The target was an orphan protein from Alteromonadales, or possibly one domain of it: MNIYKALVLILMLIPISSMGSEKQANTTDEQQDKYLEHRAAWEKMLKERYDKELKHKPPIPPWIKFPDYHPSEIFWRMGEGESYISDYVFTYFKYASKAEINAYKIKYPEPADWGGIYKRFEH

The starting binder was a nanobody, numbered here sequentially along the chain: QVQLQESGGGLVQAGGSLRLSCTTSGFIFSSPILSWFRQAPGEEREFVGAIISSGGSTDYADSVKGRFTISRDNAKNTFYLQMNSLKTEDTAVYYCAKEILTIDTDPDTPYLYWGQGTQVTVSS

In silico complex, binder last:
Amino acid sequence: MNIYKALVLILMLIPISSMGSEKQANTTDEQQDKYLEHRAAWEKMLKERYDKELKHKPPIPPWIKFPDYHPSEIFWRMGEGESYISDYVFTYFKYASKAEINAYKIKYPEPADWGGIYKRFEH
Amino acid sequence: QVQLQESGGGLVQAGGSLRLSCTTSGFIFSSPILSWFRQAPGEEREFVGAIISSGGSTDYADSVKGRFTISRDNAKNTFYLQMNSLKTEDTAVYYCAKEILTIDTDPDTPYLYWGQGTQVTVSS
Repeated sequence: MNIYKALVLILMLIPISSMGSEKQANTTDEQQDKYLEHRAAWEKMLKERYDKELKHKPPIPPWIKFPDYHPSEIFWRMGEGESYISDYVFTYFKYASKAEINAYKIKYPEPADWGGIYKRFEH
Repeated sequence: QVQLQESGGGLVQAGGSLRLSCTTSGFIFSSPILSWFRQAPGEEREFVGAIISSGGSTDYADSVKGRFTISRDNAKNTFYLQMNSLKTEDTAVYYCAKEILTIDTDPDTPYLYWGQGTQVTVSS
């Protein structure tokens, strides 16, 4: 649910921004900056992958790339399947134009096992 | 939804070692970044370290670098935090966290899902 997800994000932000001590705030700011630096580096790597590769060669959908794995399997939450989803498929949906995404969905209709996958990326 | 469960905490003497586990469950697409945080009583939750990429690259806060190691075992759905040369300053509740993937996420406000935490107490 969108409200539940928003509440989790708000809780993450509130403790970070509310520290008042200059000494504690500086130490806390440095630790927060380190996490956000790694997060930003990951985002930059996704953008570079899109610009250098996926813009010109859109990713093969998961059900064609790894046809032996049902979408409910752990393969997609850890390891190779997780990496493919995040680094290729999600990256394409994040940076491609709406027109390109619509064309992609037409070219690669969701199989029954994967129903709702495209909607899931967008929300 | 992603469900995260930390375990392996306990009481250990300074200089000792402890290995924490974080198991993931549920059906949801998340980023390949898993992070460990810790929180001592009355303090903000602080970053400990993370697995940053699908290739298993890691990074750590300066205070734990060289003593703590994060790893993953995909066959067991488990991430590990190996803590060596423990100090009394390492006493905290330790949390694992993972980001849920959405295309609308603001990079300055990542959507993190937390485990319940596991207590680590280092006695002198």

All structures and outcomes were computed rather than measured, with each effect inferred by comparing predicted interfaces.

The first design combined I28→W in CDR1, G55→T in CDR2 and T102→S in CDR3. I28 had only grazed target R77 and R120, G55 had no stable partner, and T102 had rested on target H123. With these swaps, the binder was predicted to grip the target more tightly than the starting nanobody, and it became the parent for further swaps. The pose shifted, and W28 settled against target P71, W76, R77, I85, W114 and I117. S102 hydrogen-bonded to the backbone of target H123, while T55 stayed free. Filling a largely hydrophobic patch with an indole plausibly helped, although no swap was isolated.

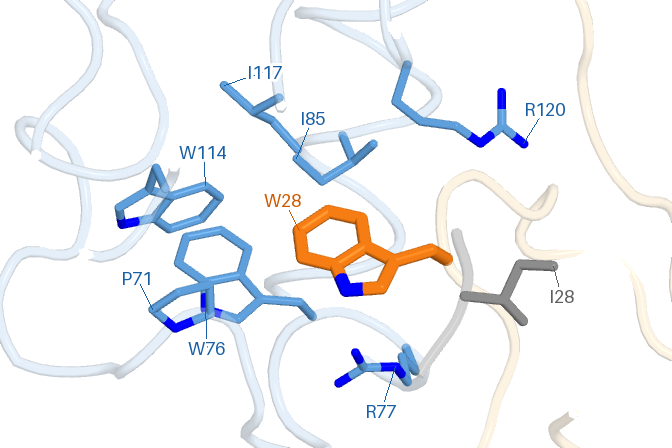
I28→W is shown with the old side chain in gray, the new one in orange and target residues, including P71, W76 and W114, in blue. These views use one predicted model apiece and draw its polar contacts as dashes; the discussion ignores those that don't recur across predictions.

The second design made F27→W and P32→I in CDR1 and T105→D in CDR3. P32 had lain against target W42, while F27 and T105 had brushed target R77 and K94, respectively. Modelling suggested that the swaps severely hindered recognition of the target, and the parent was kept. No reliable pose emerged, so contacts could not explain the loss.

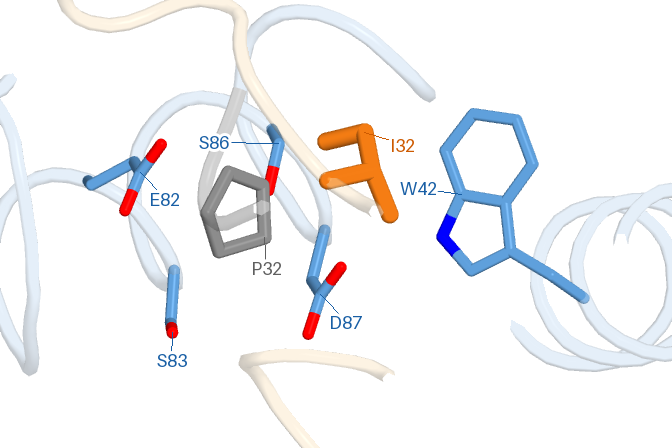
P32→I is shown with target W42, E82, S83, S86 and D87.

Next came S30→D in CDR1, S53→N in CDR2 and L112→V in CDR3. S30 had hydrogen-bonded to target E82, S53 had skimmed the same residue, and L112 had leaned on target Y35. Predicted binding was far worse than that of the parent. The binder could not be placed with confidence, so repulsion between D30 and target E82 remained only a possible cause.

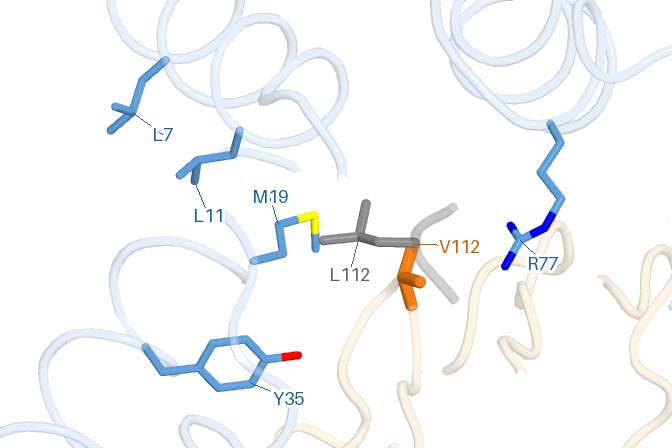
L112→V is shown with target L7, L11, M19, Y35 and R77.

The fourth design paired I52→T in CDR2 with L112→F, replacing residues that had contacted target H38 and Y35, respectively. Carrying both, the binder was improved in predicted binding and became the parent. In a shifted pose, T52 hydrogen-bonded to target H38 and touched target W42, while F112 stayed on target Y35. Binder D59 and E99 gained hydrogen bonds to target H38 and Y35. A small hydroxyl beside histidine and an aromatic ring beside tyrosine may each have contributed.

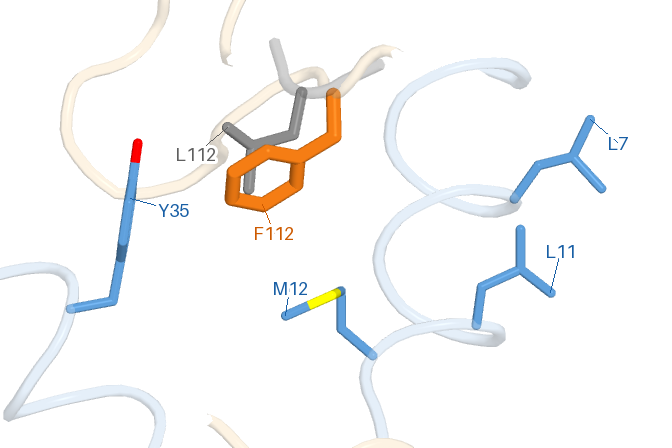
L112→F is shown with target L7, L11, M12 and Y35.

D108→N removed a CDR3 charge that had lain just within reach of target R39. Once it was made, the binder was expected to hold the target more tightly than the parent did, and this design became the new parent. N108 only brushed target Q32 and L36, which did not explain the gain. The benefit may have been indirect, since binder T52 added a backbone hydrogen bond with target H38 and binder framework W114 reached target A25.

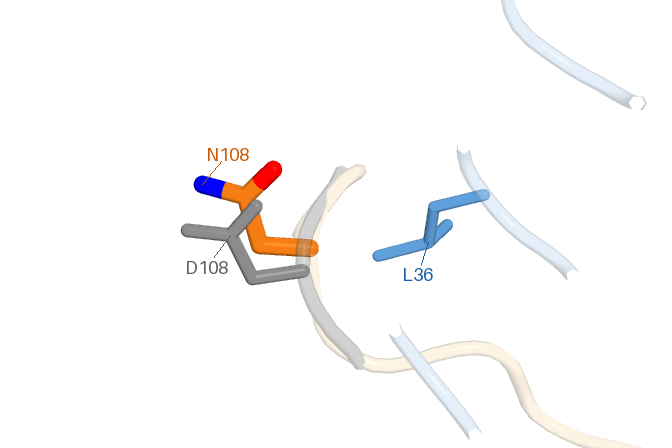
D108→N is shown near target L36, with the old binder laid onto the new pose.

The sixth design joined W28→F to Y111→D in CDR3. W28 had nestled against target P71, W76 and W114, and Y111 against target Q24. The model indicated that the pair greatly hindered recognition, and the parent was retained. The binder moved, F28 met target R77, W114 and I117, and D111 had no lasting partner. Reduced aromatic surface at both sites probably mattered.

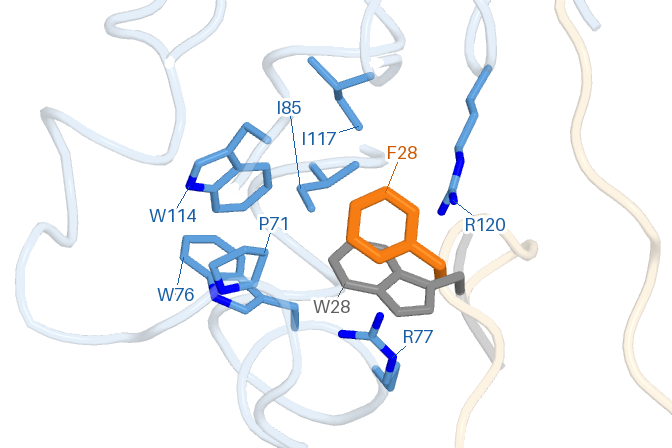
W28→F is shown with target P71, W76, R77, W114 and I117.

A50→Y in CDR2 was then combined with S102→R and P110→Y in CDR3. A50 had touched target H38, S102 target H123, and P110 target Q32, Y35 and L36. Computed binding fell far below that of the parent. Y50 hydrogen-bonded to target H38, R102 stayed on target H123, and Y110 met target L36 and R39, but the pose changed and binder I33 and S35 lost target Y35. The added bulk may have displaced the binder from this helix.

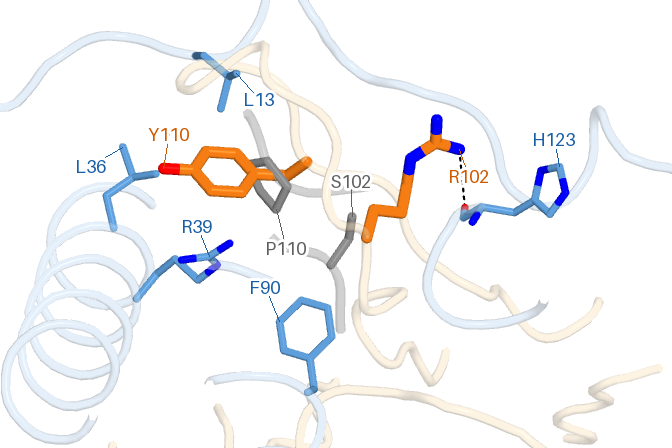
P110→Y and S102→R are shown with target L36, R39, F90 and H123, with the old binder laid onto the new pose.

L101→V shortened a CDR3 residue that had bridged target W42 and F90 and made a backbone hydrogen bond with target R120. With valine, the binder was impaired in predicted binding relative to the parent. V101 merely grazed target H123, and in the shifted pose binder I103 lost target F90 and E122. Leucine's reach appeared necessary to span the two rings.

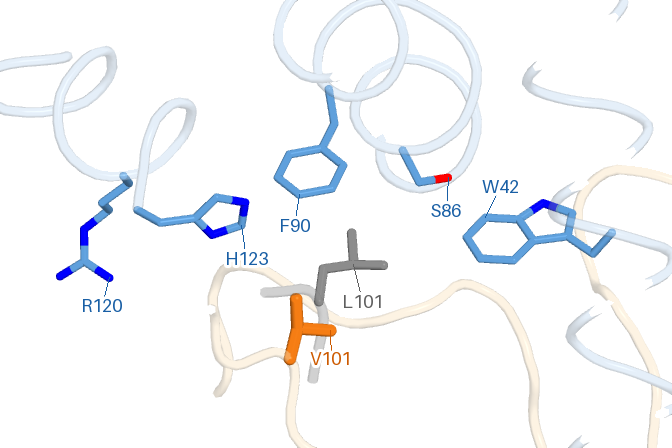
L101→V is shown with target W42, F90, R120 and H123.

The ninth design made S102→R and I103→L in CDR3. S102 had rested on target H123, and I103 on target F90, F93, K94 and E122. After both swaps, the binder was predicted to grip more loosely than the parent. Those contacts survived, and L103 added packing and a backbone hydrogen bond with target F121, but binder L101 lost its bond to target R120. Local loop rearrangement was a possible cause, though the contacts gave no clear answer.

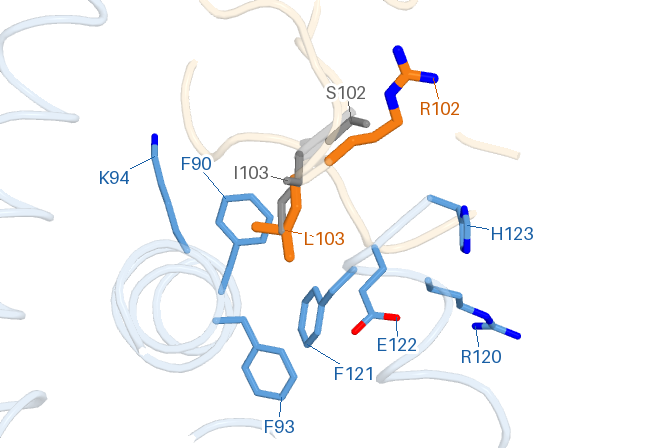
I103→L and S102→R are shown with target F90, F93, K94, F121 and H123.

I33→D in CDR1 was tried with S102→F. I33 had sat among target Y35, H38, R39 and W42, and S102 beside target H123. Modelling suggested much poorer recognition than with the parent. In an altered pose, D33 made only a hydrogen bond to target H38, F102 skimmed target F90, R120 and H123, and binder F47 left target Q31. A carboxylate probably suited the aromatic helix face poorly, although F102 may have shared the cost.

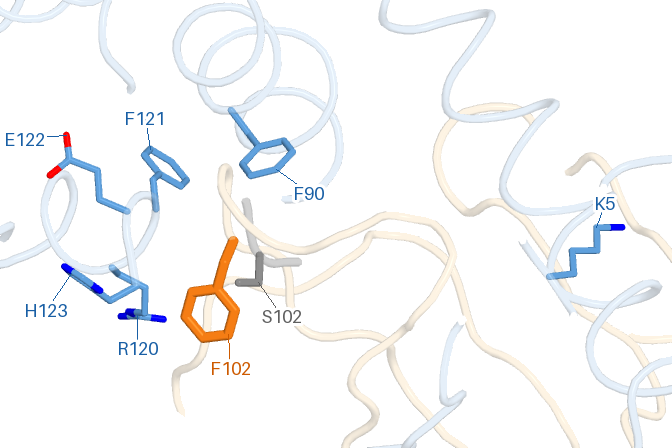
S102→F is shown with target F90, R120, F121 and H123.

The eleventh design comprised F27→Y, Y111→D and F112→T. F27 had grazed target R77, Y111 had contacted target Q24, and F112 had lain on target Y35 while making a backbone hydrogen bond with target Q24. Modelled binding was far worse than the parent's. No dependable pose was found, leaving the loss of two adjacent CDR3 rings as a tentative explanation.

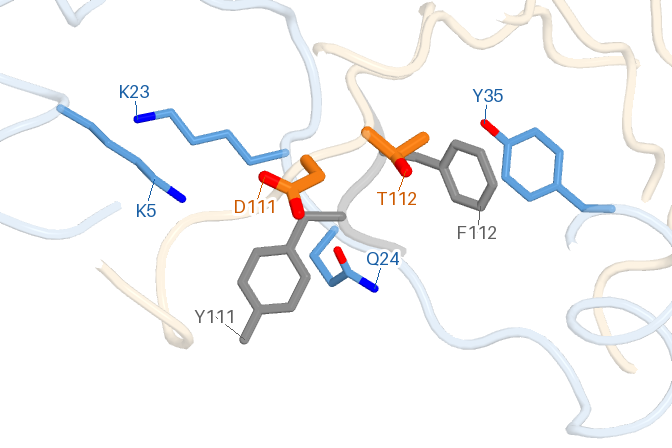
Y111→D and F112→T are shown with target K23, Q24 and Y35, with the variant laid onto the parent's pose.

I33→F replaced the isoleucine lying among target Y35, H38, R39 and W42. Carrying it, the binder was predicted to bind less well than the parent. F33 kept these partners except R39, but the pose shifted, and binder S35 and F37 lost target Y35 and T27. Hydrophobicity alone seemed insufficient, with isoleucine's compact shape likely fitting better.

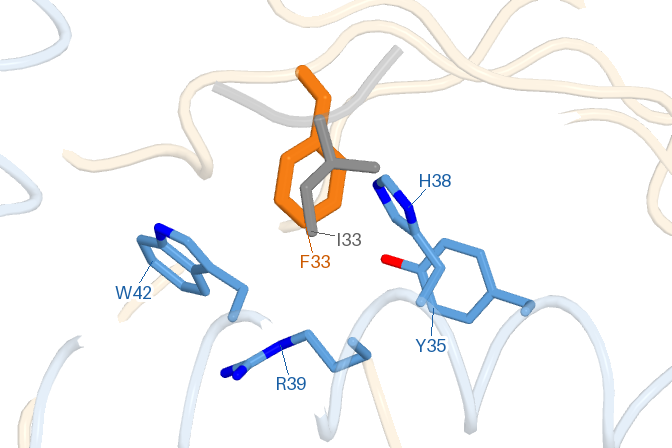
I33→F is shown with target Y35, H38, R39 and W42.

W28→F was next made alone, at the contact with target P71, W76 and W114. With this swap, the binder was expected to hold the target more loosely than the parent did. F28 only brushed target R77, suggesting that the smaller ring could not fill the patch. The loss was milder than in the sixth design, implying that Y111→D had added to the damage there.

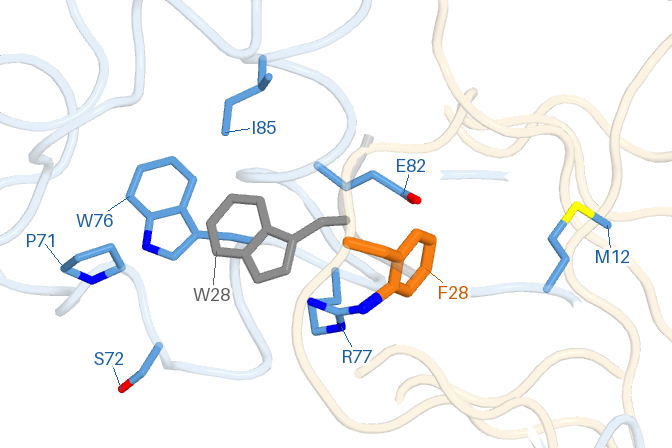
W28→F is shown with target P71, W76, R77 and I85.

W28→T placed a small polar residue where the indole had met the same target patch. The model suggested that this hindered recognition relative to the parent. T28 made only glancing contact with target P71, W76, I85 and R120, and binder L101 lost its bond to target R120. Tryptophan's broad surface again seemed important.

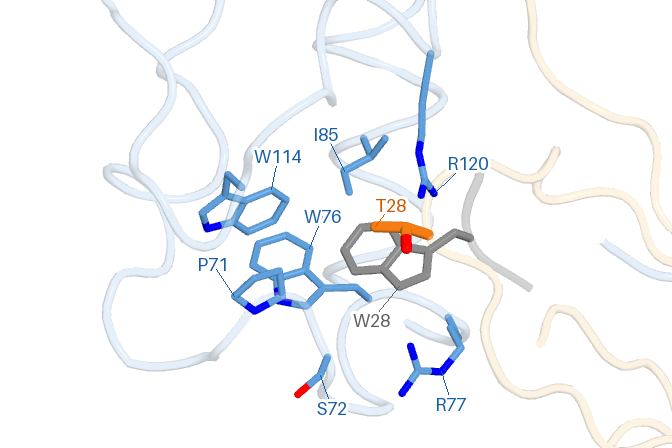
W28→T is shown with target P71, W76, I85, W114 and R120.

The fifteenth design combined W28→T, S30→G and I103→V. W28 had occupied the patch around target W76, S30 had skimmed target E82, and I103 had contacted target F90, F93, K94 and E122. Predicted binding was much worse than that of the parent. T28 scarcely engaged the target and binder F29 lost target F121, whereas G30 stayed near target E82 and V103 kept its partners and added target F121. Because the loss exceeded that from W28→T alone, one or both additional swaps probably contributed, perhaps through glycine loosening CDR1.

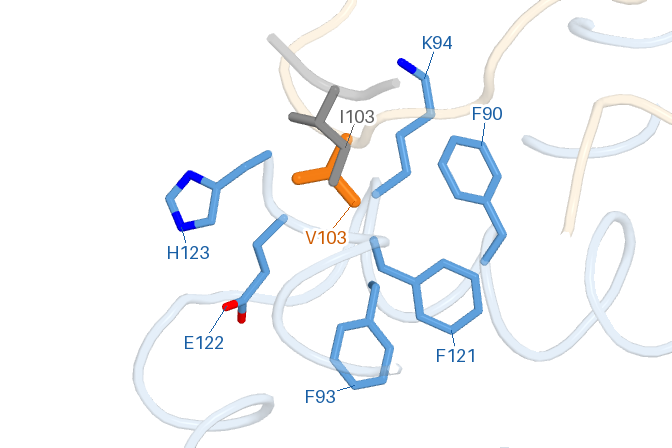
I103→V is shown with target F90, F93, K94, F121 and E122.

F29→D in CDR1 came with P107→T and F112→Q in CDR3. F29 had pressed against target I85, R120 and F121, P107 had made a backbone hydrogen bond with target R39, and F112 had engaged target Q24 and Y35. Carrying these swaps, the binder was severely impaired in computed binding relative to the parent. The pose moved, D29 and Q112 had no stable partners, and T107 only grazed target L36, R39 and E43. The polar replacements probably could not reproduce the packing of the rings.

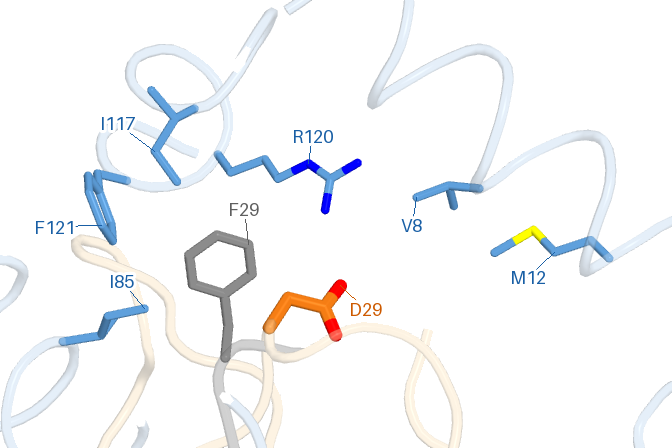
F29→D is shown with target I85, I117, R120 and F121.

The seventeenth design made T52→W and T58→H in CDR2 and D104→N in CDR3. T52 had hydrogen-bonded to target H38 and touched target W42, T58 had brushed target H38, and D104 had brushed target E122 and H123. Once these were made, the binder was predicted to grip far more loosely than the parent. W52 contacted target H38, W42 and M45 without the hydrogen bonds, H58 was unengaged, and N104 bonded to the backbone of target E122. Binder I33 and S35 lost target Y35 as the pose shifted, consistent with crowding near target H38.

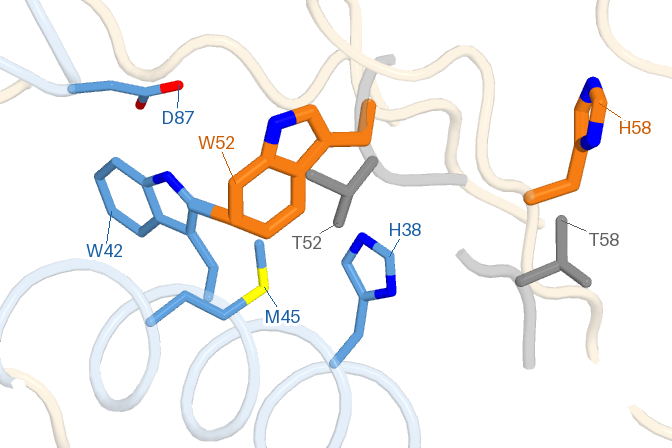
T52→W and T58→H are shown with target H38, W42, M45 and D87.

D59→L replaced a CDR2 carboxylate that had both touched and hydrogen-bonded to target H38. Modelling suggested that it strongly hindered recognition relative to the parent. L59 lay against target K34 and H38 without that bond, and binder I33 and S35 lost target Y35. The polar contact may have helped align the binder on the helix.

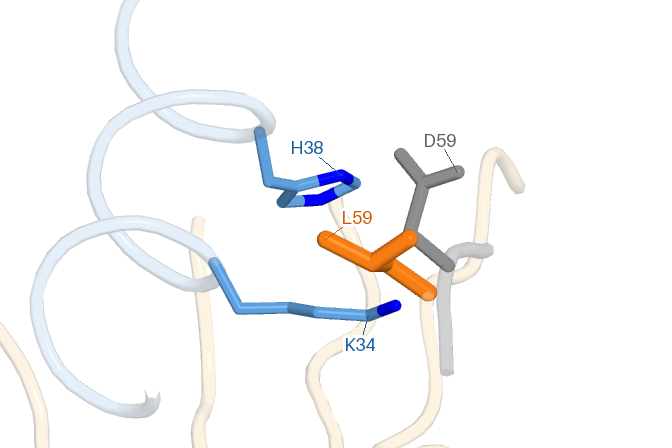
D59→L is shown with target K34 and H38.

The best design overall was the fifth, carrying I28→W, I52→T, G55→T, T102→S, D108→N and L112→F. It was predicted to bind far better than the starting nanobody, although its interface was modelled with only moderate confidence.

Its sequence was: QVQLQESGGGLVQAGGSLRLSCTTSGFWFSSPILSWFRQAPGEEREFVGAITSSTGSTDYADSVKGRFTISRDNAKNTFYLQMNSLKTEDTAVYYCAKEILSIDTDPNTPYFYWGQGTQVTVSS

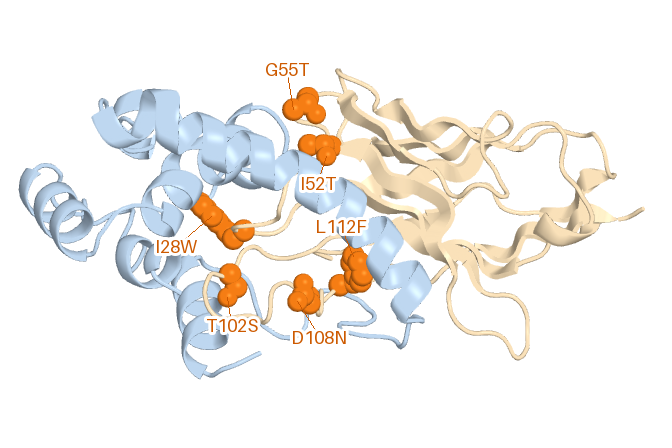
The whole final complex is shown with the target in pale blue, the binder in pale orange and side chains that differ from the start as orange spheres.

Overall, the predictions favored a close fit to the target helix bearing Y35, H38, R39 and W42. The binder supplied this through compact, hydrophobic I33, small hydrogen-bonding T52 and D59, and aromatic F112. Elsewhere they favored tryptophan at binder position 28 against target P71, W76 and W114, leucine at 101 between target W42 and F90, and asparagine over aspartate at 108. Keeping binder F29, I103 and Y111 was also favored, although, as for T52 and F112, the evidence came only from combined swaps. The predictions disfavored shrinking binder W28 or L101, replacing packed hydrophobic residues with acidic or polar ones, and adding bulk or removing hydrogen bonds around target H38.